# Minibinder edits against a pentapeptide repeat protein

The surface this binder covers is a stretch of neighbouring loops on a pentapeptide repeat protein from Oscillatoriophycideae. Exposed phenylalanines lie among glycines and threonines, with charged side chains around them. All structures and binding outcomes here come from prediction, and none from experiment.

Target sequence: MFSDLCKRSYDYKNSGAIGPKANLTGAYLNNANLRFADLSGANLRGAYLSGADLTGANLAAAALSGANLQRASLTGAFLRDARLVGVELQFADLRGADLTGAILEQIQNLEGADFSQVEGLSDLERSYLCGRSSRELGTWNPYTRSNTGQSLGCLPR

Starting binder, 63 residues in three helices: MSEELKELLRGAFKGIKSMKKEGASEEYLKKMLKIIIEHDGFNLEEIDVDKILKEILEEIDKE

Predicted structure:
């Protein structure tokens, strides 16, 4: 049961558990291969997605509140209207993601996250992110060769 | 074209199809495809991303 879910999550192409509006609350998806998966409208609240490969995934309107996305690849992910309240984003790769309408509140930690070339961040959301601590904004991500402040285009203070 | 690139493009086809249903613009899809191709280690100078995206979108319209 648990093993089967993890196996299907690692090879999403043959899994019936991955799809639009899937209920994945609290799911164990660490290091899962979810490239290009259709997870639109999925419930991923509290999911363990550390190291998951969500490159090019469709996460439109997905509920990700409280999810652990440490070191996840969200490169080019479609996050329009997604809920990312209270997420962990340390060293996540969000390069080129579409965040239009996404809710980015109460982020637990975003040190090392790379927001280069993201679309759809409102001025308010960018101000919130750029207002975070110097440590969070300055932590180097060796995989993307950036720090979070640089990736967001934050002005030096 | 390499088998690795073919596999990437098969995934991209499915992803773009689902994203179009959610209103993704062609401008976003093009940028996304470029970033992913480069991230996966392919040389963008050897890959005509505009042509690839056009072909993907035409195939989606046929379905």
């Amino acid at each position: 049961m648990f093993s089967d879910l993890c196996k299907r999550s690692y090879d999403y192409k043959n899994s019936g558990a991955i799809g639009p509006k899937a209920n994945l609350t609290g799911a164990y998806l660490n290091n899962a291969n979810l490239r290009f998966a259709d997870l639109s409208g999925a419930n991923l609240r509290g999911a363990y997605l550390s190291g998951a490969d969500l490159t090019g995934a469709n996460l439109a309107a997905a509920a990700l509140s409280g999810a652990n996305l440490q070191r996840a690849s969200l490169t080019g992910a479609f996050l329009r209207d997604a809920r990312l309240v209270g997420v962990e984003l340390q060293f996540a790769d969000l390069r080129g993601a579409d965040l239009t309408g996404a809710i980015l509140e109460q982020i637990q930690n975003l040190e090392g996250a790379d927001f280069s070339q993201v679309e759809g961040l409102s001025d308010l959301e960018r101000s919130y992110l750029c207002g975070r601590s110097s440590r969070e904004l300055g932590t180097w991500n060796p995989y993307t060769r950036s720090n979070t402040g640089q990736s967001l285009g934050c002005l030096p203070r | 074209m390499s088998e690795e690139l073919k596999e990437l493009l098969r995934g991209a086809f499915k992803g773009i199809k689902s994203m179009k249903k959610e209103g993704a613009s062609e401008e976003y899809l093009k940028k996304m495809l470029k970033i992913i191709i480069e991230h996966d280690g392919f040389n963008l100078e050897e890959i005509d991303v505009d042509k690839i995206l056009k072909e993907i979108l035409e195939e989606i319209d046929k379905e």

On helix 1, binder A12 rests on target F36, and binder S18 hydrogen-bonds to target N58. Binder M19, E22, A24 and Y28 gather around target F78. On helix 2, binder K31 and D40 form salt bridges with target E119 and R35, respectively. Each mutant is compared with its parent, the best design so far, and all edited residues belong to the binder.

## G11→E + K14→F + I36→V + D40→F

On helix 1, G11 grazes target F36 and K14 has no steady partner. On helix 2, I36 lies against target F36 and T55, and D40 pairs with target R35.

Predicted affinity rises, and this mutant becomes the parent. E11 forms salt bridges with target K13 and R35, despite nearby target D11. F40 packs against target R35 and T55, V36 keeps the isoleucine's partners, and F14 brushes target C6. Giving the arginine both a countercharge and an aromatic neighbour may help, though no edit is isolated.

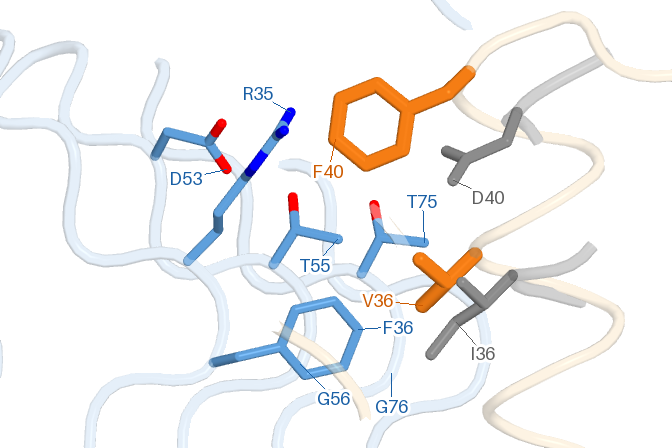
I36→V + D40→F near target R35, F36 and T55, with old side chains gray, new ones orange and target residues blue. Only one of the repeated predictions is pictured each time, with dashes for its possible hydrogen bonds; the discussion ignores those that don't recur across predictions.

## F14→W + E22→F + I35→S + E55→K

F14 lightly touches target C6, E22 meets target S40, A60 and F78, and I35 contacts target Q117. E55, on helix 3, rests on target F2.

Predicted affinity falls sharply. F22 keeps the same neighbours, but W14 and K55 have no stable contact, and S35 only skims target T75. Binder H39 also loses a hydrogen bond to target R95. Thinner packing at several sites is a plausible cause.

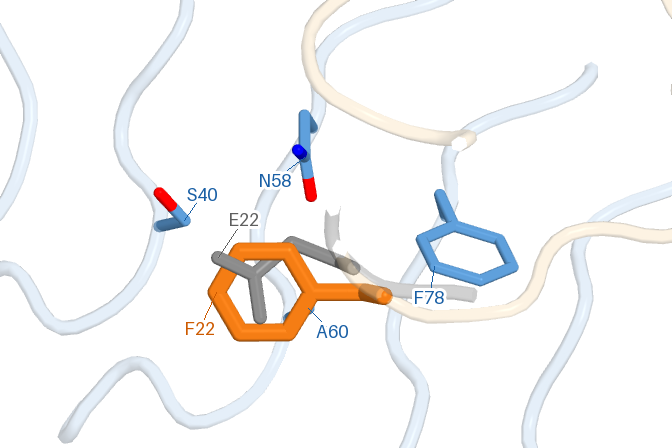
E22→F beside target S40, A60 and F78.

## A24→L + E55→Q

A24, in the loop after helix 1, sits against target F78, while E55 touches target F2.

The result is a large fall in predicted affinity. Both new residues keep those partners, and binder K21 gains a salt bridge to target D38. However, binder Y28 loses its hydrogen bond to target G76, and binder E11 its bridge to target K13. A bulkier loop residue may unsettle the fit, although the lost charge at position 55 could also matter.

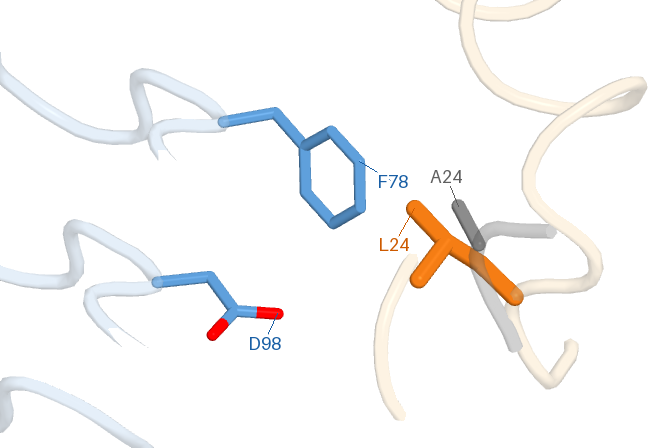
A24→L near target F78 and D98.

## F13→Y + Y28→R

F13, on helix 1, has no lasting target contact. Y28 lies across target F78 and D98 and hydrogen-bonds to the backbone of target G76.

With this pair, predicted affinity falls. Y13 remains unengaged. R28 forms a salt bridge with target D98 and a hydrogen bond with target T100, but leaves target F78 and approaches the like charge of target R80. That placement may be a poor exchange, though its effect cannot be separated from that of Y13.

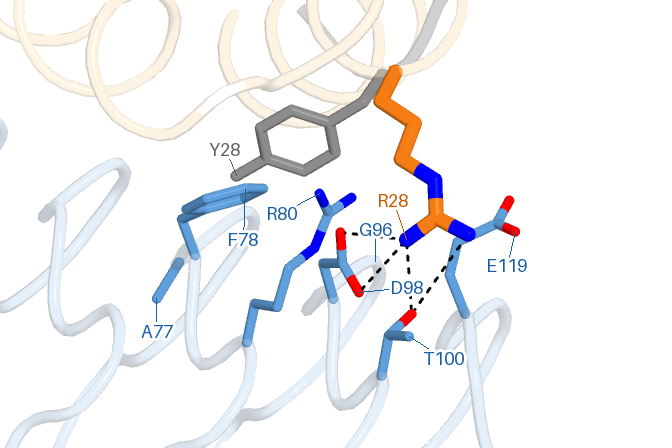
Y28→R among target F78, R80, D98 and T100.

## L8→F + S18→R + A24→Y + Y28→F

L8, on helix 1, touches target F36, and S18 meets target D38 and N58. A24 and Y28 flank target F78, with the tyrosine bonded to target G76.

Predicted affinity falls far below the parent's, and the binder shifts position. F8 stays on target F36, R18 pairs with target D38, and Y24 and F28 both contact target F78 and D98. The new contacts apparently cannot offset the altered seating and the loss of the hydrogen bonds made by binder S18 and Y28.

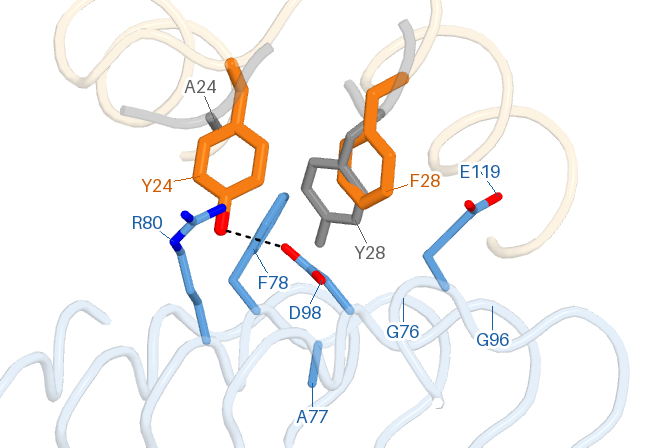
A24→Y + Y28→F around target G76, F78 and D98.

## E11→Q + Y28→N + K31→Q + V36→H

E11 pairs with target K13 and R35, and K31 with target E119. Y28 covers target F78 and D98, while V36 covers target F36 and T55.

Predicted affinity falls steeply. The mutant cannot be placed reliably on the target, so its contacts are unknown. Removing charges while making hydrophobic contact sites more polar probably takes away too much at once.

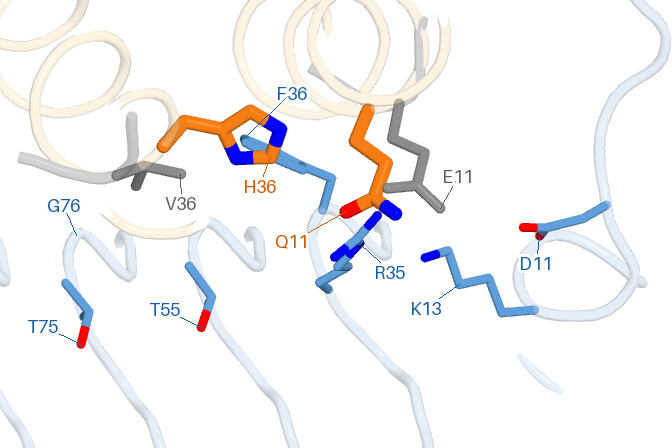
E11→Q + V36→H overlaid on the parent's pose, near target K13, R35, F36 and T55.

## G15→S + S18→Q

On helix 1, G15 just reaches target F36. S18 lies against target D38 and bonds to target N58 through both side chain and backbone.

These modest edits bring a large fall in predicted affinity. S15 contacts target F36 and bonds to the backbone of target G56, but Q18 only grazes target D38 and N58. Larger side chains may hold the helix too far out for the original hydrogen bonds to form.

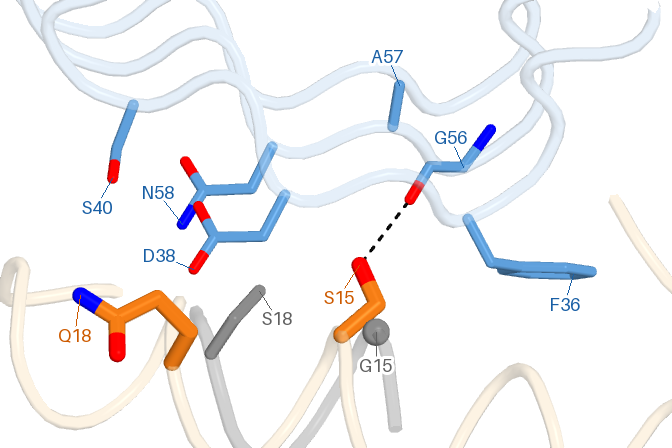
G15→S + S18→Q facing target F36, D38, G56 and N58.

## E22→S + Y28→R

E22 rests on target S40, A60 and F78. Y28 contacts target F78, D98 and the G76 backbone.

Predicted affinity rises, and both edits carry forward. S22 hydrogen-bonds to target N58 while still touching target F78. This time R28 stays across target F78 and D98 and forms a salt bridge with target E119. The same arginine accompanies a fall when paired with F13→Y, so context seems to matter, and the smaller residue at 22 may let it settle differently.

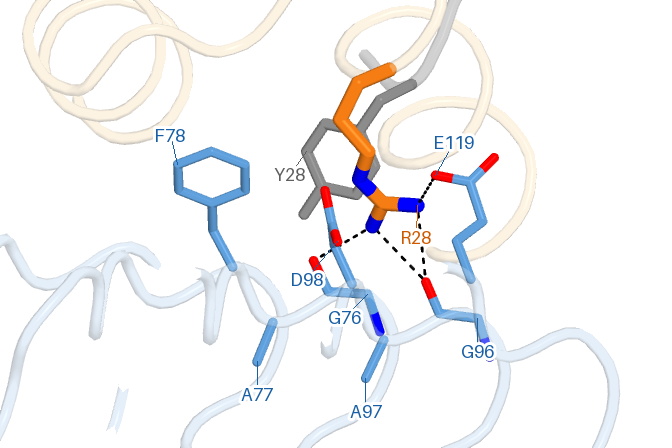
Y28→R beside target F78, D98 and E119.

## I16→V + M19→I

On helix 1, I16 makes no steady target contact, while M19 spans target G56, N58 and F78.

This mutant raises predicted affinity and takes over as parent. V16 stays off the target, and I19 retains target N58 and F78. Farther along the helix, binder L9 and R10 engage target M1, and binder F13 reaches target F2. The shorter, branched side chains may adjust the helix to suit the target's N-terminal segment, an indirect effect at best.

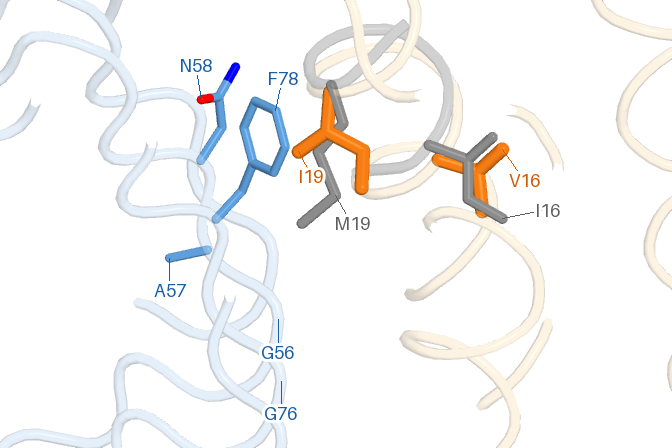
I16→V + M19→I with target G56, N58 and F78.

## F13→Y + S22→E + I35→V + I56→M

F13 now contacts target F2, L5 and C6, and S22 bonds to target N58. I35 lies on target T75 and G96, and I56, on helix 3, on target F2.

Predicted affinity is essentially unchanged, so the parent stays. V35 and M56 keep their partners, and Y13 retains target F2 and L5 while bonding to the target C6 backbone. E22 touches target A60 and F78 but lacks the serine's hydrogen bond. Largely preserved packing probably explains the tolerance.

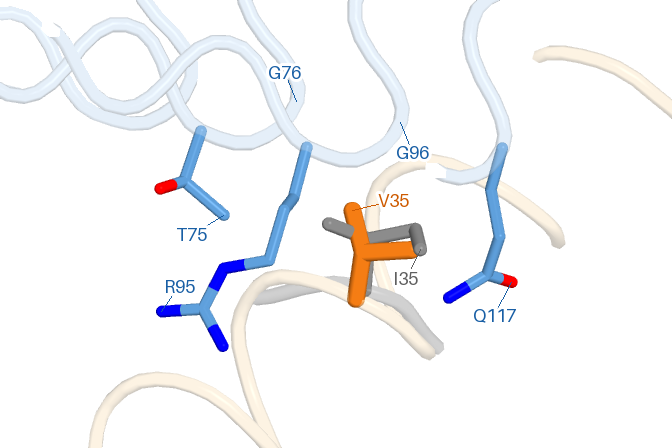
I35→V near target T75 and G96.

## L9→W + E11→A + F13→I + E59→L

L9, F13 and helix 3's E59 all contact target F2 and its neighbours, with E59 also bonding to the backbone of target D4 and L5. E11 pairs with target R35.

Predicted affinity falls heavily. W9, I13 and L59 all lack steady contact, and A11 touches target Y10 and F36 without a salt bridge. A loosened hold on the target's N-terminal segment is likely much of the cost.

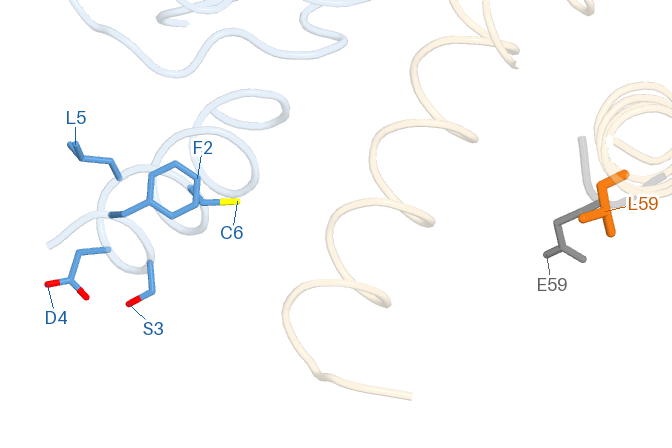
E59→L alongside target F2, D4, L5 and C6.

## V36→Q + I56→L

V36 sits against target F36 and T55, and I56 against target F2.

A steep fall in predicted affinity follows. Q36 keeps target F36 and bonds to the target T75 backbone, but leaves target T55. L56 disengages, and binder L9, R10 and F13 lose contacts with target M1 or F2. Either a polar group at a snug hydrophobic site or the changed branching at 56 could be responsible.

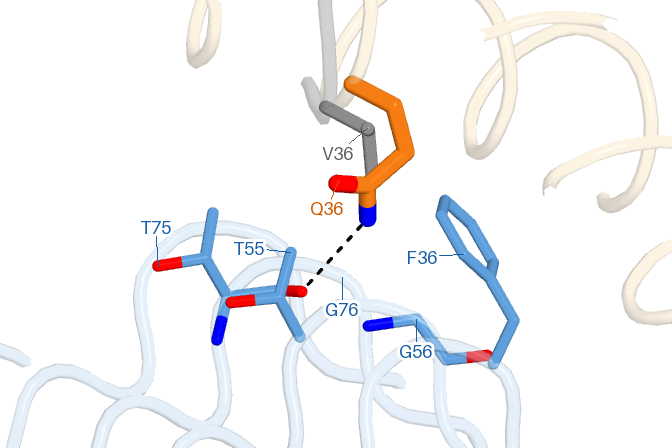
V36→Q among target F36, T55 and T75.

## F14→K + R28→Q

F14 lies against target L5, R8 and Y10. R28 covers target F78 and D98, pairs with target E119, and bonds to the backbone of target G76 and G96.

Here predicted affinity falls. K14 merely brushes target F36, and Q28 makes only a hydrogen bond to target D98. Both edits strip out packing, and glutamine cannot supply the salt bridge, so both plausibly contribute.

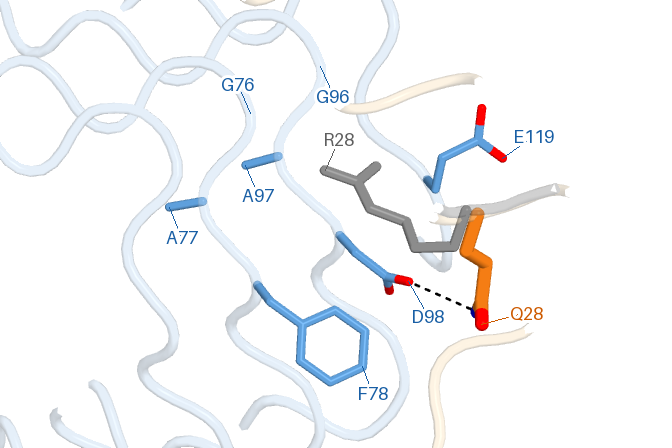
R28→Q near target F78, D98 and E119.

## R10→F + F13→M + R28→P + E63→F

R10 bonds to the target M1 backbone, and F13 contacts target F2, L5 and C6. R28 stretches from target F78 to E119, while the binder's terminal E63 grazes target C6 and K7.

The combination lowers predicted affinity. F10 rests on target L5 and C6, but M13, P28 and F63 find no stable partners. Beyond losing the arginine's interactions, proline may strain helix 2.

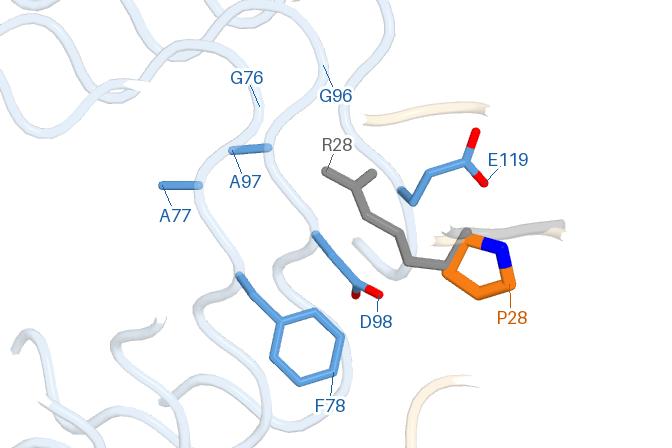
R28→P with target G76, F78, G96 and E119.

## G15→Y + F40→I

G15 lies just within reach of target F36 and G56, and F40 covers target R35 and T55.

Predicted affinity falls by a wide margin. Y15 presses on target F36 and G56 and bonds to the target G76 backbone, while I40 keeps only target R35. Binder L8 and L9 lose target F36 and M1, respectively. The tyrosine may act as a wedge, gaining local contacts while displacing the rest of helix 1.

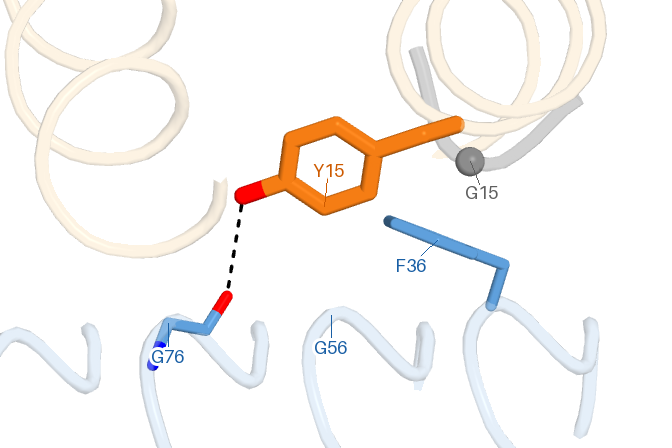
G15→Y facing target F36, G56 and G76.

## R10→K + I56→M

R10 touches target L5 and bonds to the target M1 backbone. I56 contacts target F2.

Predicted affinity holds about level, and the parent is retained. K10 keeps target L5 without the hydrogen bond, and M56 stays on target F2. The bond seems dispensable, and methionine again appears an adequate substitute at 56.

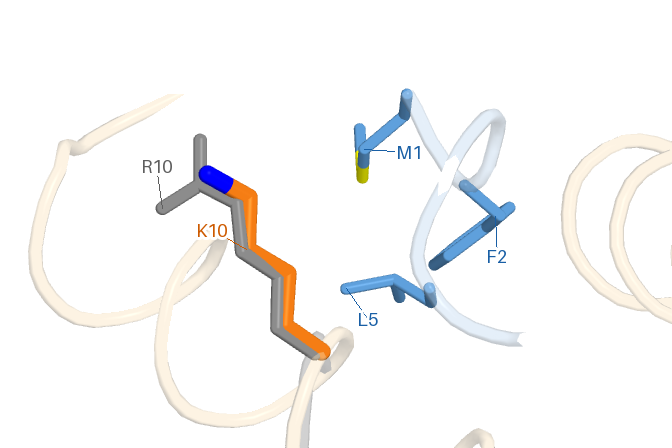
R10→K beside target M1, F2 and L5.

## G15→I + I19→V

G15 skims target F36 and G56, while I19 rests on target N58 and F78.

The fall in predicted affinity is large. I15 contacts target F36, D38 and N58, and V19 keeps its partners, but binder L9 loses target M1 and F2. Serine, tyrosine and isoleucine at 15 all accompany large falls, which suggests there is little room for a side chain, although none is tested alone.

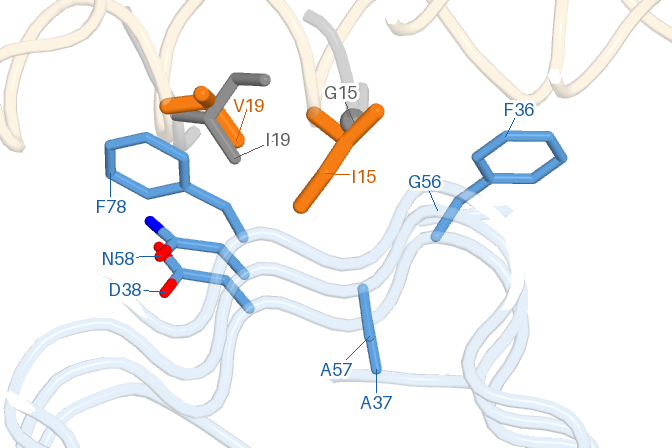
G15→I + I19→V near target F36, D38, N58 and F78.

## K17→H + E63→P

K17, on helix 1, bonds to the target C6 backbone, and E63 lightly touches target C6 and K7.

Predicted affinity hardly moves, and neither edit is kept. H17 only grazes target C6, P63 has no steady contact, and binder E11 gains a hydrogen bond to target Y12. The lost contacts may be minor, or offset by that gain.

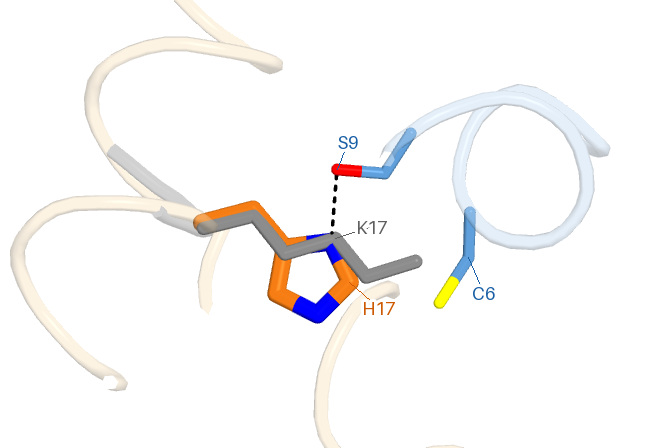
K17→H near target C6 and S9.

## L8→Y + F13→L

L8 sits on target F36, and F13 against target F2, L5 and C6.

Predicted affinity falls. Y8 only brushes target R35 and F36, L13 loses steady contact, and binder L9 parts from target M1 and F2. Leucine, like isoleucine and methionine, seems unable to replace the ring at 13, though poorer packing at 8 may share the cost.

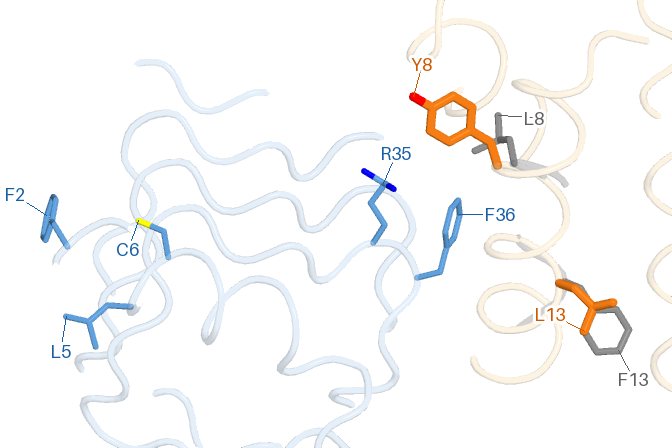
L8→Y + F13→L with target F2, L5, C6, R35 and F36.

## The resulting design and what the target favors

The best design carries G11→E + K14→F + I16→V + M19→I + E22→S + Y28→R + I36→V + D40→F. Its predicted affinity is far above the starting binder's, and its interface is modelled with confidence.

Final sequence: MSEELKELLREAFFGVKSIKKSGASEERLKKMLKIVIEHFGFNLEEIDVDKILKEILEEIDKE

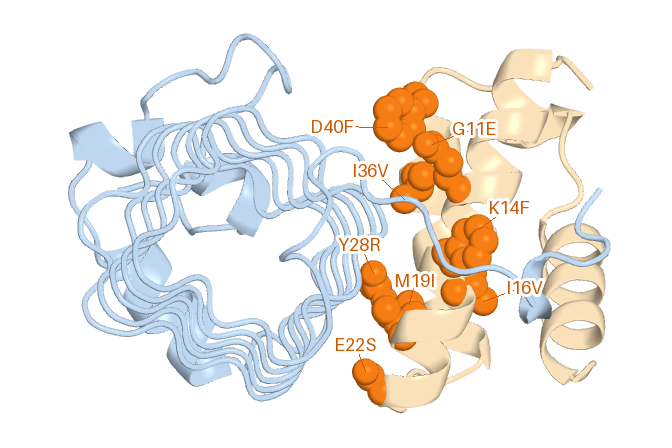
The final complex, with the target pale blue, the binder pale orange and side chains that differ from the start as orange spheres.

The predictions favor a binder that lies close against target F36 and F78. Binder L8, A12 and V36 supply compact hydrophobic contacts to the first, and I19 and A24 to the second. Between them, the favored choices are glycine at binder position 15 and serine at 18, which bonds to target D38 and N58. Around this centre, binder E11 and F40 give target R35 a countercharge and a packing surface, while binder R28 and K31 complement target E119.

The predictions also favor holding the target's N-terminal segment, especially F2 and L5, with aromatic rings at binder positions 13 and 14, supported by binder L9, E55, E59 and isoleucine or methionine at 56. Binder positions 10, 17, 22 and 63 appear to allow some variation.

They disfavor added bulk at binder positions 15, 18 and 24, polar replacements at 35 and 36, and loss of the ring at 13. These preferences all come from combined edits, so each is an inference, but a new local contact repeatedly fails to raise predicted affinity when established contacts elsewhere are lost.